The target is a terminase from Eubacteriales, possibly a single domain of it.

Target sequence: MSGNLVKKGQVGALQTLENFIFQTGLENVKTSINTKTGTASITGSKDGYQYTTTVKREKHGVVQTQASFETNLGKEALISQVKQLLKEGYRQREVADMLGISQSLVSKYSRY

Starting minibinder sequence: DEEEEELEIVFTSSSSSSSLSKKAFFAIFKFLLILLGISEELLEKSEEEVEEFFEAPDPNKVRRFRFN

Folding the sequences together gives this model.
Amino acid sequence: MSGNLVKKGQVGALQTLENFIFQTGLENVKTSINTKTGTASITGSKDGYQYTTTVKREKHGVVQTQASFETNLGKEALISQVKQLLKEGYRQREVADMLGISQSLVSKYSRY
Amino acid sequence: DEEEEELEIVFTSSSSSSSLSKKAFFAIFKFLLILLGISEELLEKSEEEVEEFFEAPDPNKVRRFRFN
């Protein structure tokens, strides 16, 4: 096991990531990556909108999503958005991230 | 119990400026794509879509792109 435990490019990019998070102008920035599932996401909010960009590596290529959603929707509008996004084939976790709500709430609203 | 293959970085601080830095957002995004092992060609296509999104967002909708 003499390979690099941490790739040098990854270390430098991680330090750059921290610097750029401060520079985005977005609030409450979250980044996530799961190398096992091949997914990555960035969420952040500005001026009453939550912005989400996700990437998923699949066997046949890459799927990217980009979304902006109002953060102060009323309950009925939020239920409608949850249902619409699920109908479009997004997973509950993805819907939760895009709308800035918990996955538990997405599950609850999906049953209305 | 511990998700060793998932890394989440949460930052609650941000600028209160009205200007959005697309360059900074893209740098974060590019970093994540490199960690996923996505090719440089696909990175370029992804960059173009991110830039267009911030120029004219389509509110309350999701844009989905597939790159090969």

All structures and binding effects described here were computed, and none was measured.

## Round 1: S19→M and R64→E

These edits seemed to leave predicted affinity where it was, so neither was kept. Binder loop position 19 only grazed the target with either side chain. In the binder's second strand, E64 still lay against target T65 but lost arginine's contact with V63, suggesting that a positive charge was not essential here.

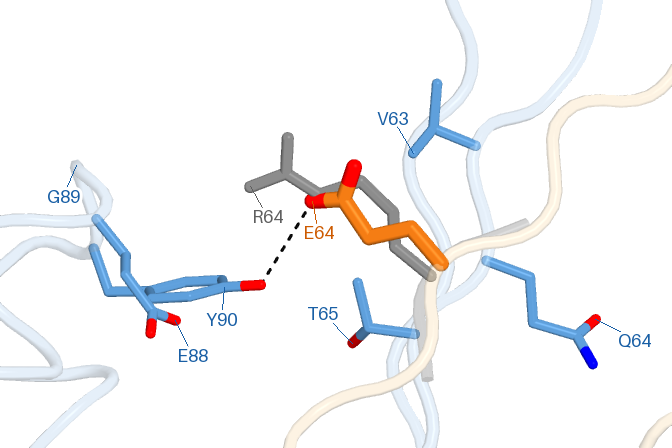
R64→E near target V63, Q64 and T65, with the old side chain gray, the new one orange and target residues blue. The close-ups each come from a single predicted structure, whose polar contacts are dashed; the description keeps to bonds found in a majority of the models.

## Round 2: L36→N

The binder carrying L36→N fell far below the working design in predicted binding, and the edit was dropped. L36, in the first helix, had nestled among target I33, T35, G38, T39 and A40, while its backbone hydrogen-bonded to target R57. With asparagine, no reliable bound structure emerged. Burying a polar amide costs it its bonds to water, which this site probably could not replace.

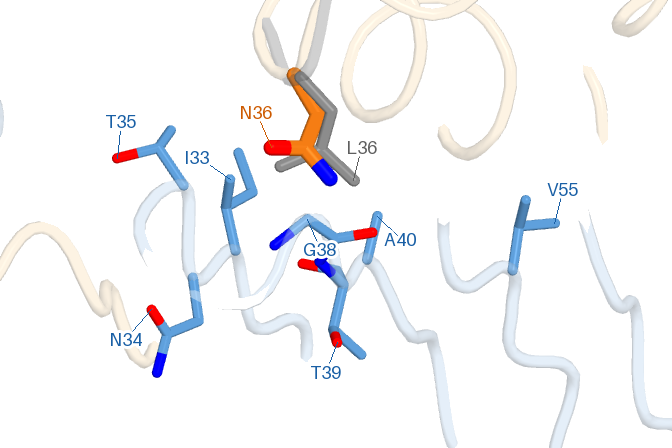
L36→N beside target I33, T35, G38, T39 and A40.

## Round 3: L35→E, P59→I and F67→P

The binder with these edits was predicted to do far worse, had no dependable placement on the target and was discarded. Previously, helix residue L35 had touched target I33, loop residue P59 had touched target Y49, and strand residue F67 had paired backbones with target V62 while covering V62 and Q64. Glutamate suits a greasy contact poorly, and proline lacks the backbone NH used in strand pairing, but the blame could not be divided.

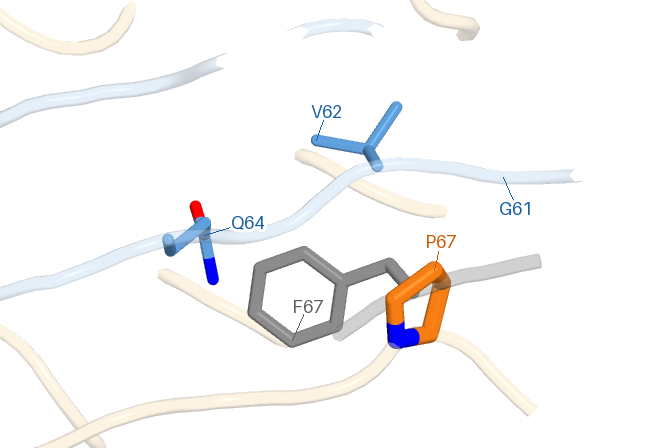
F67→P beside target G61, V62 and Q64.

## Round 4: R63→T

Following R63→T, the binder was predicted to bind more strongly and became the working design. Both residues made the same backbone pairing with target Q66. Threonine branches close to the backbone and favors strands, so it may have steadied the second strand. Elsewhere, binder I9, L20 and F29 gained contacts with target L14, Y51 and A40, respectively, while binder P59 slipped off target Y49.

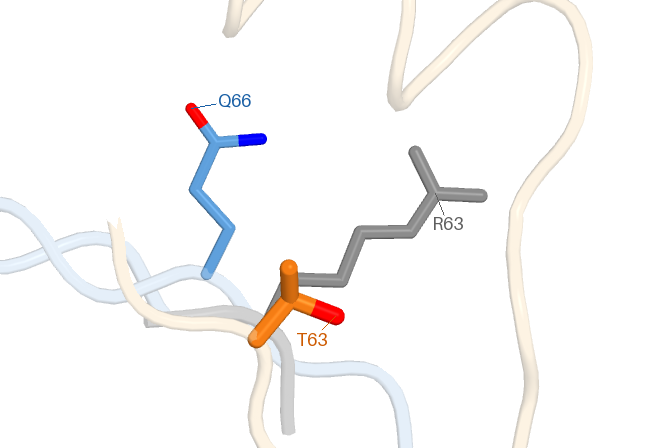
R63→T beside target Q66.

## Round 5: F31→M

F31→M appeared to lower predicted affinity and was not kept. From the first helix, the phenylalanine ring had rested on target A13 and L17, whereas methionine found no stable contact. Binder L7 and F29 also lost some packing. Both side chains are hydrophobic, so this patch of target helix probably preferred the broad, rigid ring to a flexible chain.

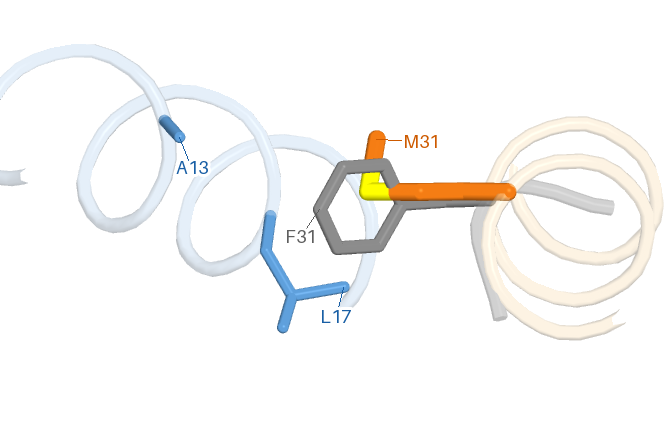
F31→M beside target A13 and L17.

## Round 6: S46→V

Carrying S46→V, the binder roughly matched the working design in predicted binding, and serine stayed. This second-helix position traded a hydrogen bond to target Q64 for packing against target V55 and Q64. The polar and nonpolar options may have been worth about the same.

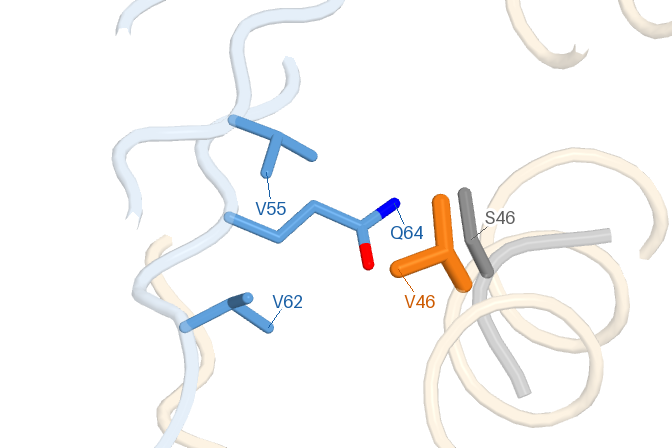
S46→V among target V55, V62 and Q64.

## Round 7: S19→K and I28→A

The binder with this pair was predicted to outbind the working design and replaced it. K19, like serine, only brushed target T24, G25 and K46. In the first helix, I28 had pressed against target L17, F20, I21 and I42, which alanine scarcely reached. The contacts did not explain the gain. A smaller, helix-favoring residue might have eased crowding, but neither edit was tested alone.

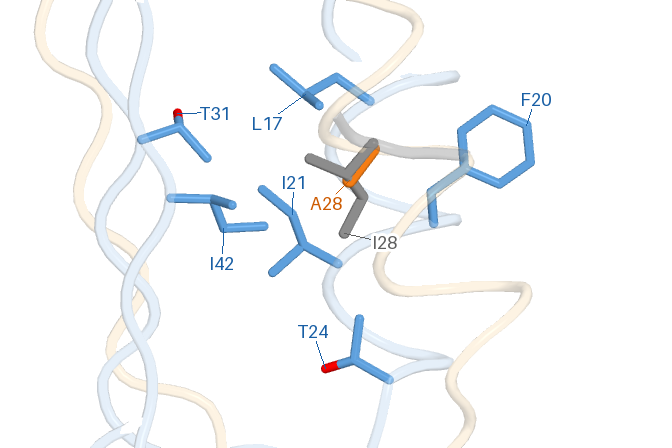
I28→A facing target L17, F20, I21 and I42.

## Round 8: E4→F, E6→S and F25→Y

Following these edits, predicted binding strengthened, and all three were carried forward. Near the binder's N-terminus, F4 exchanged a hydrogen bond to target N34 for packing on N34 and K36. S6 gave up packing on target N34 and a salt bridge to target R93, which paired with binder E8 instead.

In the first helix, Y25 retained the ring's contacts with target L26, I42 and T53 and added hydrogen bonds to the side chain and backbone of T53. A hydroxyl that finds partners without disturbing packing is a plausible source of improvement, though the credit belonged to the group.

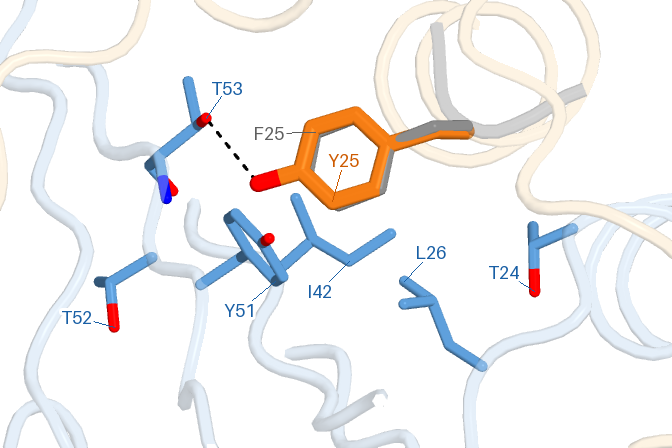
F25→Y among target L26, I42, Y51 and T53.

## Round 9: S15→G

S15→G seemed to lower predicted affinity sharply and was rejected. Neither residue at this loop position held a steady target contact, yet the binder shifted. Binder E5 and L7 lost their backbone pairing with target T35 and I33, and the bridge from binder E8 to target R93 broke. Glycine's flexibility may have loosened the link between the first strand and first helix.

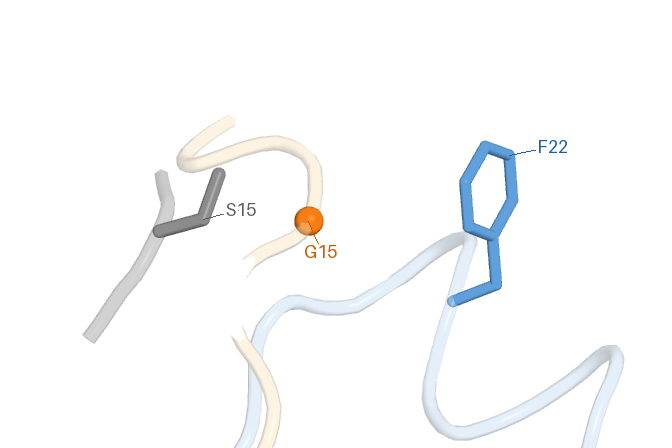
S15→G near target F22, with the old binder overlaid on the new pose.

## Round 10: K19→H and A24→V

The binder carrying this pair bound far more weakly in the prediction and was set aside. Loop residue H19 only skimmed target Y51. In the first helix, A24 had sat against target Q23 and T24, whereas valine met F20 and T24. Again the binder moved and lost its backbone pairing with target T35 and I33. Valine may have been too bulky, although histidine could have contributed.

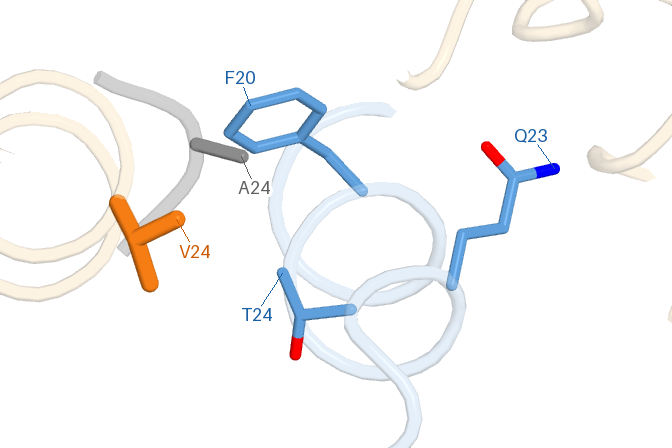
A24→V against target F20, Q23 and T24.

## Round 11: E5→D, S17→P and L20→I

The binder with these loop edits about equaled the working design in predicted binding, so none was adopted. D5 kept the backbone pairing with target T35, P17 gained a contact with target G25, and I20 covered target L26, K46 and Y51 just as leucine had. The main interactions survived, which probably explained the tie.

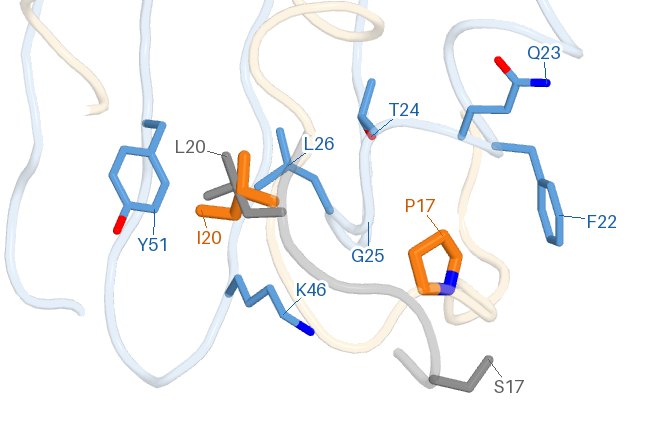
L20→I and S17→P near target G25, L26, K46 and Y51.

## Round 12: D58→K

Following D58→K, the binder was expected to bind about as strongly as before, and aspartate stayed. Either loop residue made only glancing contact with target S68, so reversing the charge apparently disturbed little.

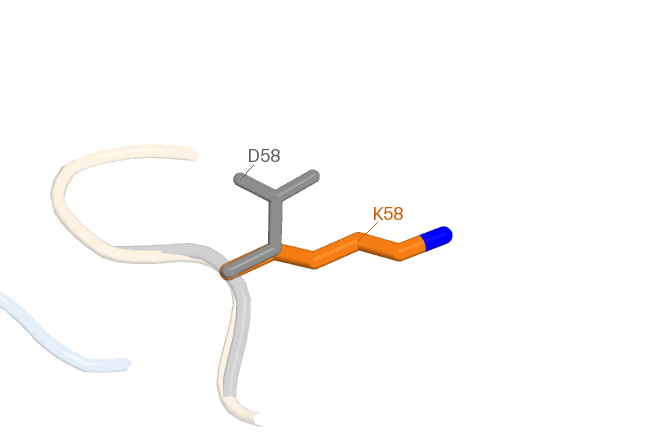
D58→K, with no target residue close enough to be drawn.

## Round 13: S21→N, D58→K and R66→Y

These edits appeared to leave predicted affinity unchanged and were not retained. Loop residue N21 preserved serine's packing and backbone bonding with target T24, and K58 again hardly met the target. In the second strand, Y66 kept the contact with target V63 but lost arginine's salt bridge to target E58. That bridge may have been worth little, as is common for charges exposed to water.

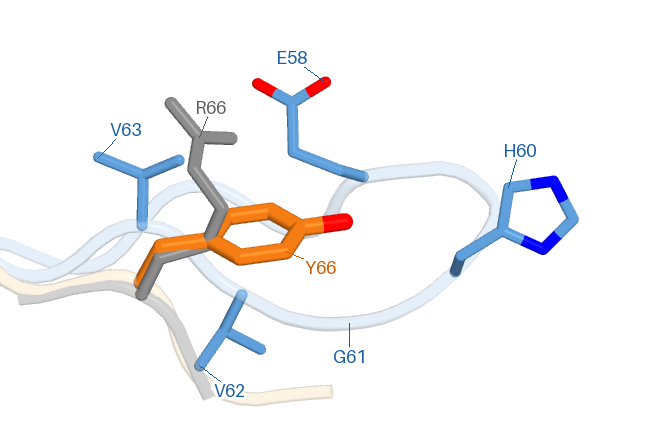
R66→Y near target E58, H60 and V63.

## Round 14: L20→Q, P59→N and F67→Q

Carrying these edits, the binder fared far worse in predicted binding and was abandoned. No trustworthy complex emerged. Binder L20 had packed on target L26, K46 and Y51, and binder F67 on target V62 and Q64, while P59 had only grazed the target. Making two hydrophobic contacts polar was a likely cause, though losing proline's rigidity could also have mattered. As in round 3, positions 59 and 67 changed together.

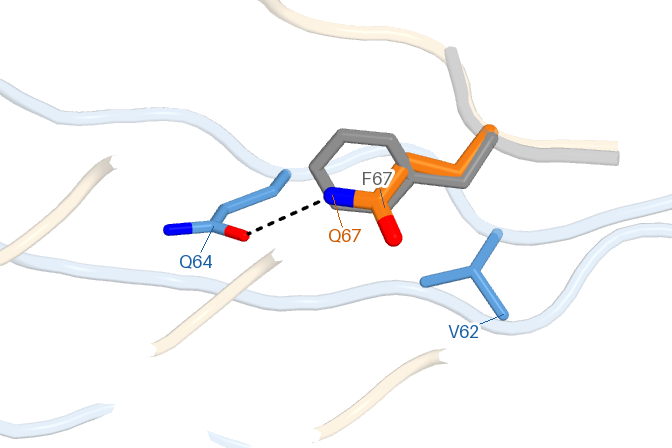
F67→Q beside target V62 and Q64.

## Round 15: E3→L

The binder with E3→L was predicted to underperform the working design by a wide margin, and glutamate stayed. Neither residue in this N-terminal loop had a lasting target contact. Farther away, binder S18 lost its hydrogen bond to target K46, and binder Y25 its bond to the backbone of target T53. Local contacts offered no explanation for so large a drop.

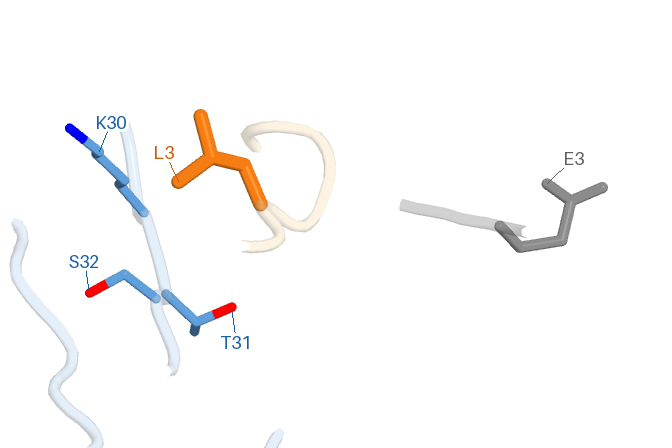
E3→L near target K30, T31 and S32, with the old binder overlaid on the new pose.

## Round 16: E49→D, F65→A and R66→F

Following these edits, predicted binding stayed about level, and the working design stood. In the second helix, D49 added side-chain hydrogen bonds to target Q64 and Q66. In the second strand, A65 kept its backbone pairing with target Q64 but lost packing on Q66, while F66 traded the bridge to target E58 for broader packing along target H60 to V63. Gains and losses may have canceled.

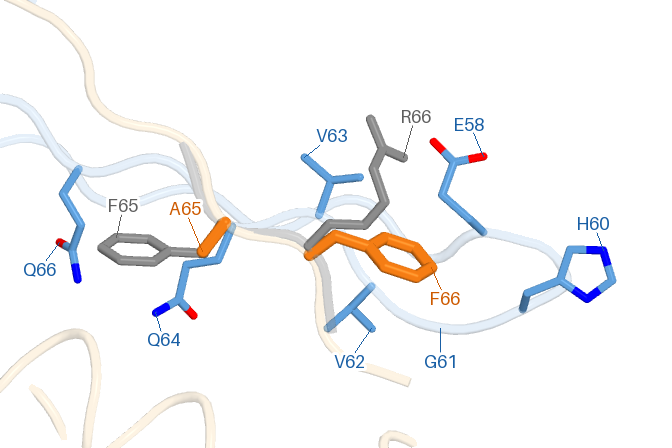
R66→F and F65→A along target E58, H60 to Q64, and Q66.

## The final design

The best design was the one from round 8, carrying E4→F, E6→S, S19→K, F25→Y, I28→A and R63→T. It was predicted to bind far better than the start, with a confidently modelled interface.

Final sequence: DEEFESLEIVFTSSSSSSKLSKKAYFAAFKFLLILLGISEELLEKSEEEVEEFFEAPDPNKVTRFRFN

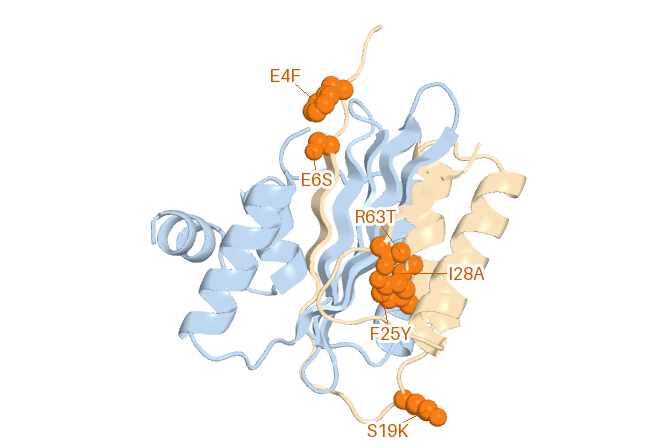
The final complex, with the target pale blue, the binder pale orange and side chains that differ from the start as orange spheres.

The predictions favored a binder that paired backbones with two target strands, binder 7 to 11 along target V29 to I33, and binder 63 to 67 along target V62 to Q66. Strand-friendly threonine suited binder position 63.

On the binder's first helix, they favored leucine at 36 against target I33 and A40, and an aromatic ring at 31 over target A13 and L17. From grouped edits came more tentative preferences: tyrosine at 25 to reach target T53, alanine at 24 and 28, and hydrophobic residues at 4, 20, 35 and 67. Binder positions 46, 58, 64 and 66 appeared tolerant.

The predictions argued against putting polar side chains on the hydrophobic anchors, and possibly against proline in a paired strand. They also disfavored glycine at binder 15 and leucine at binder 3, even though neither position had a steady hold on the target.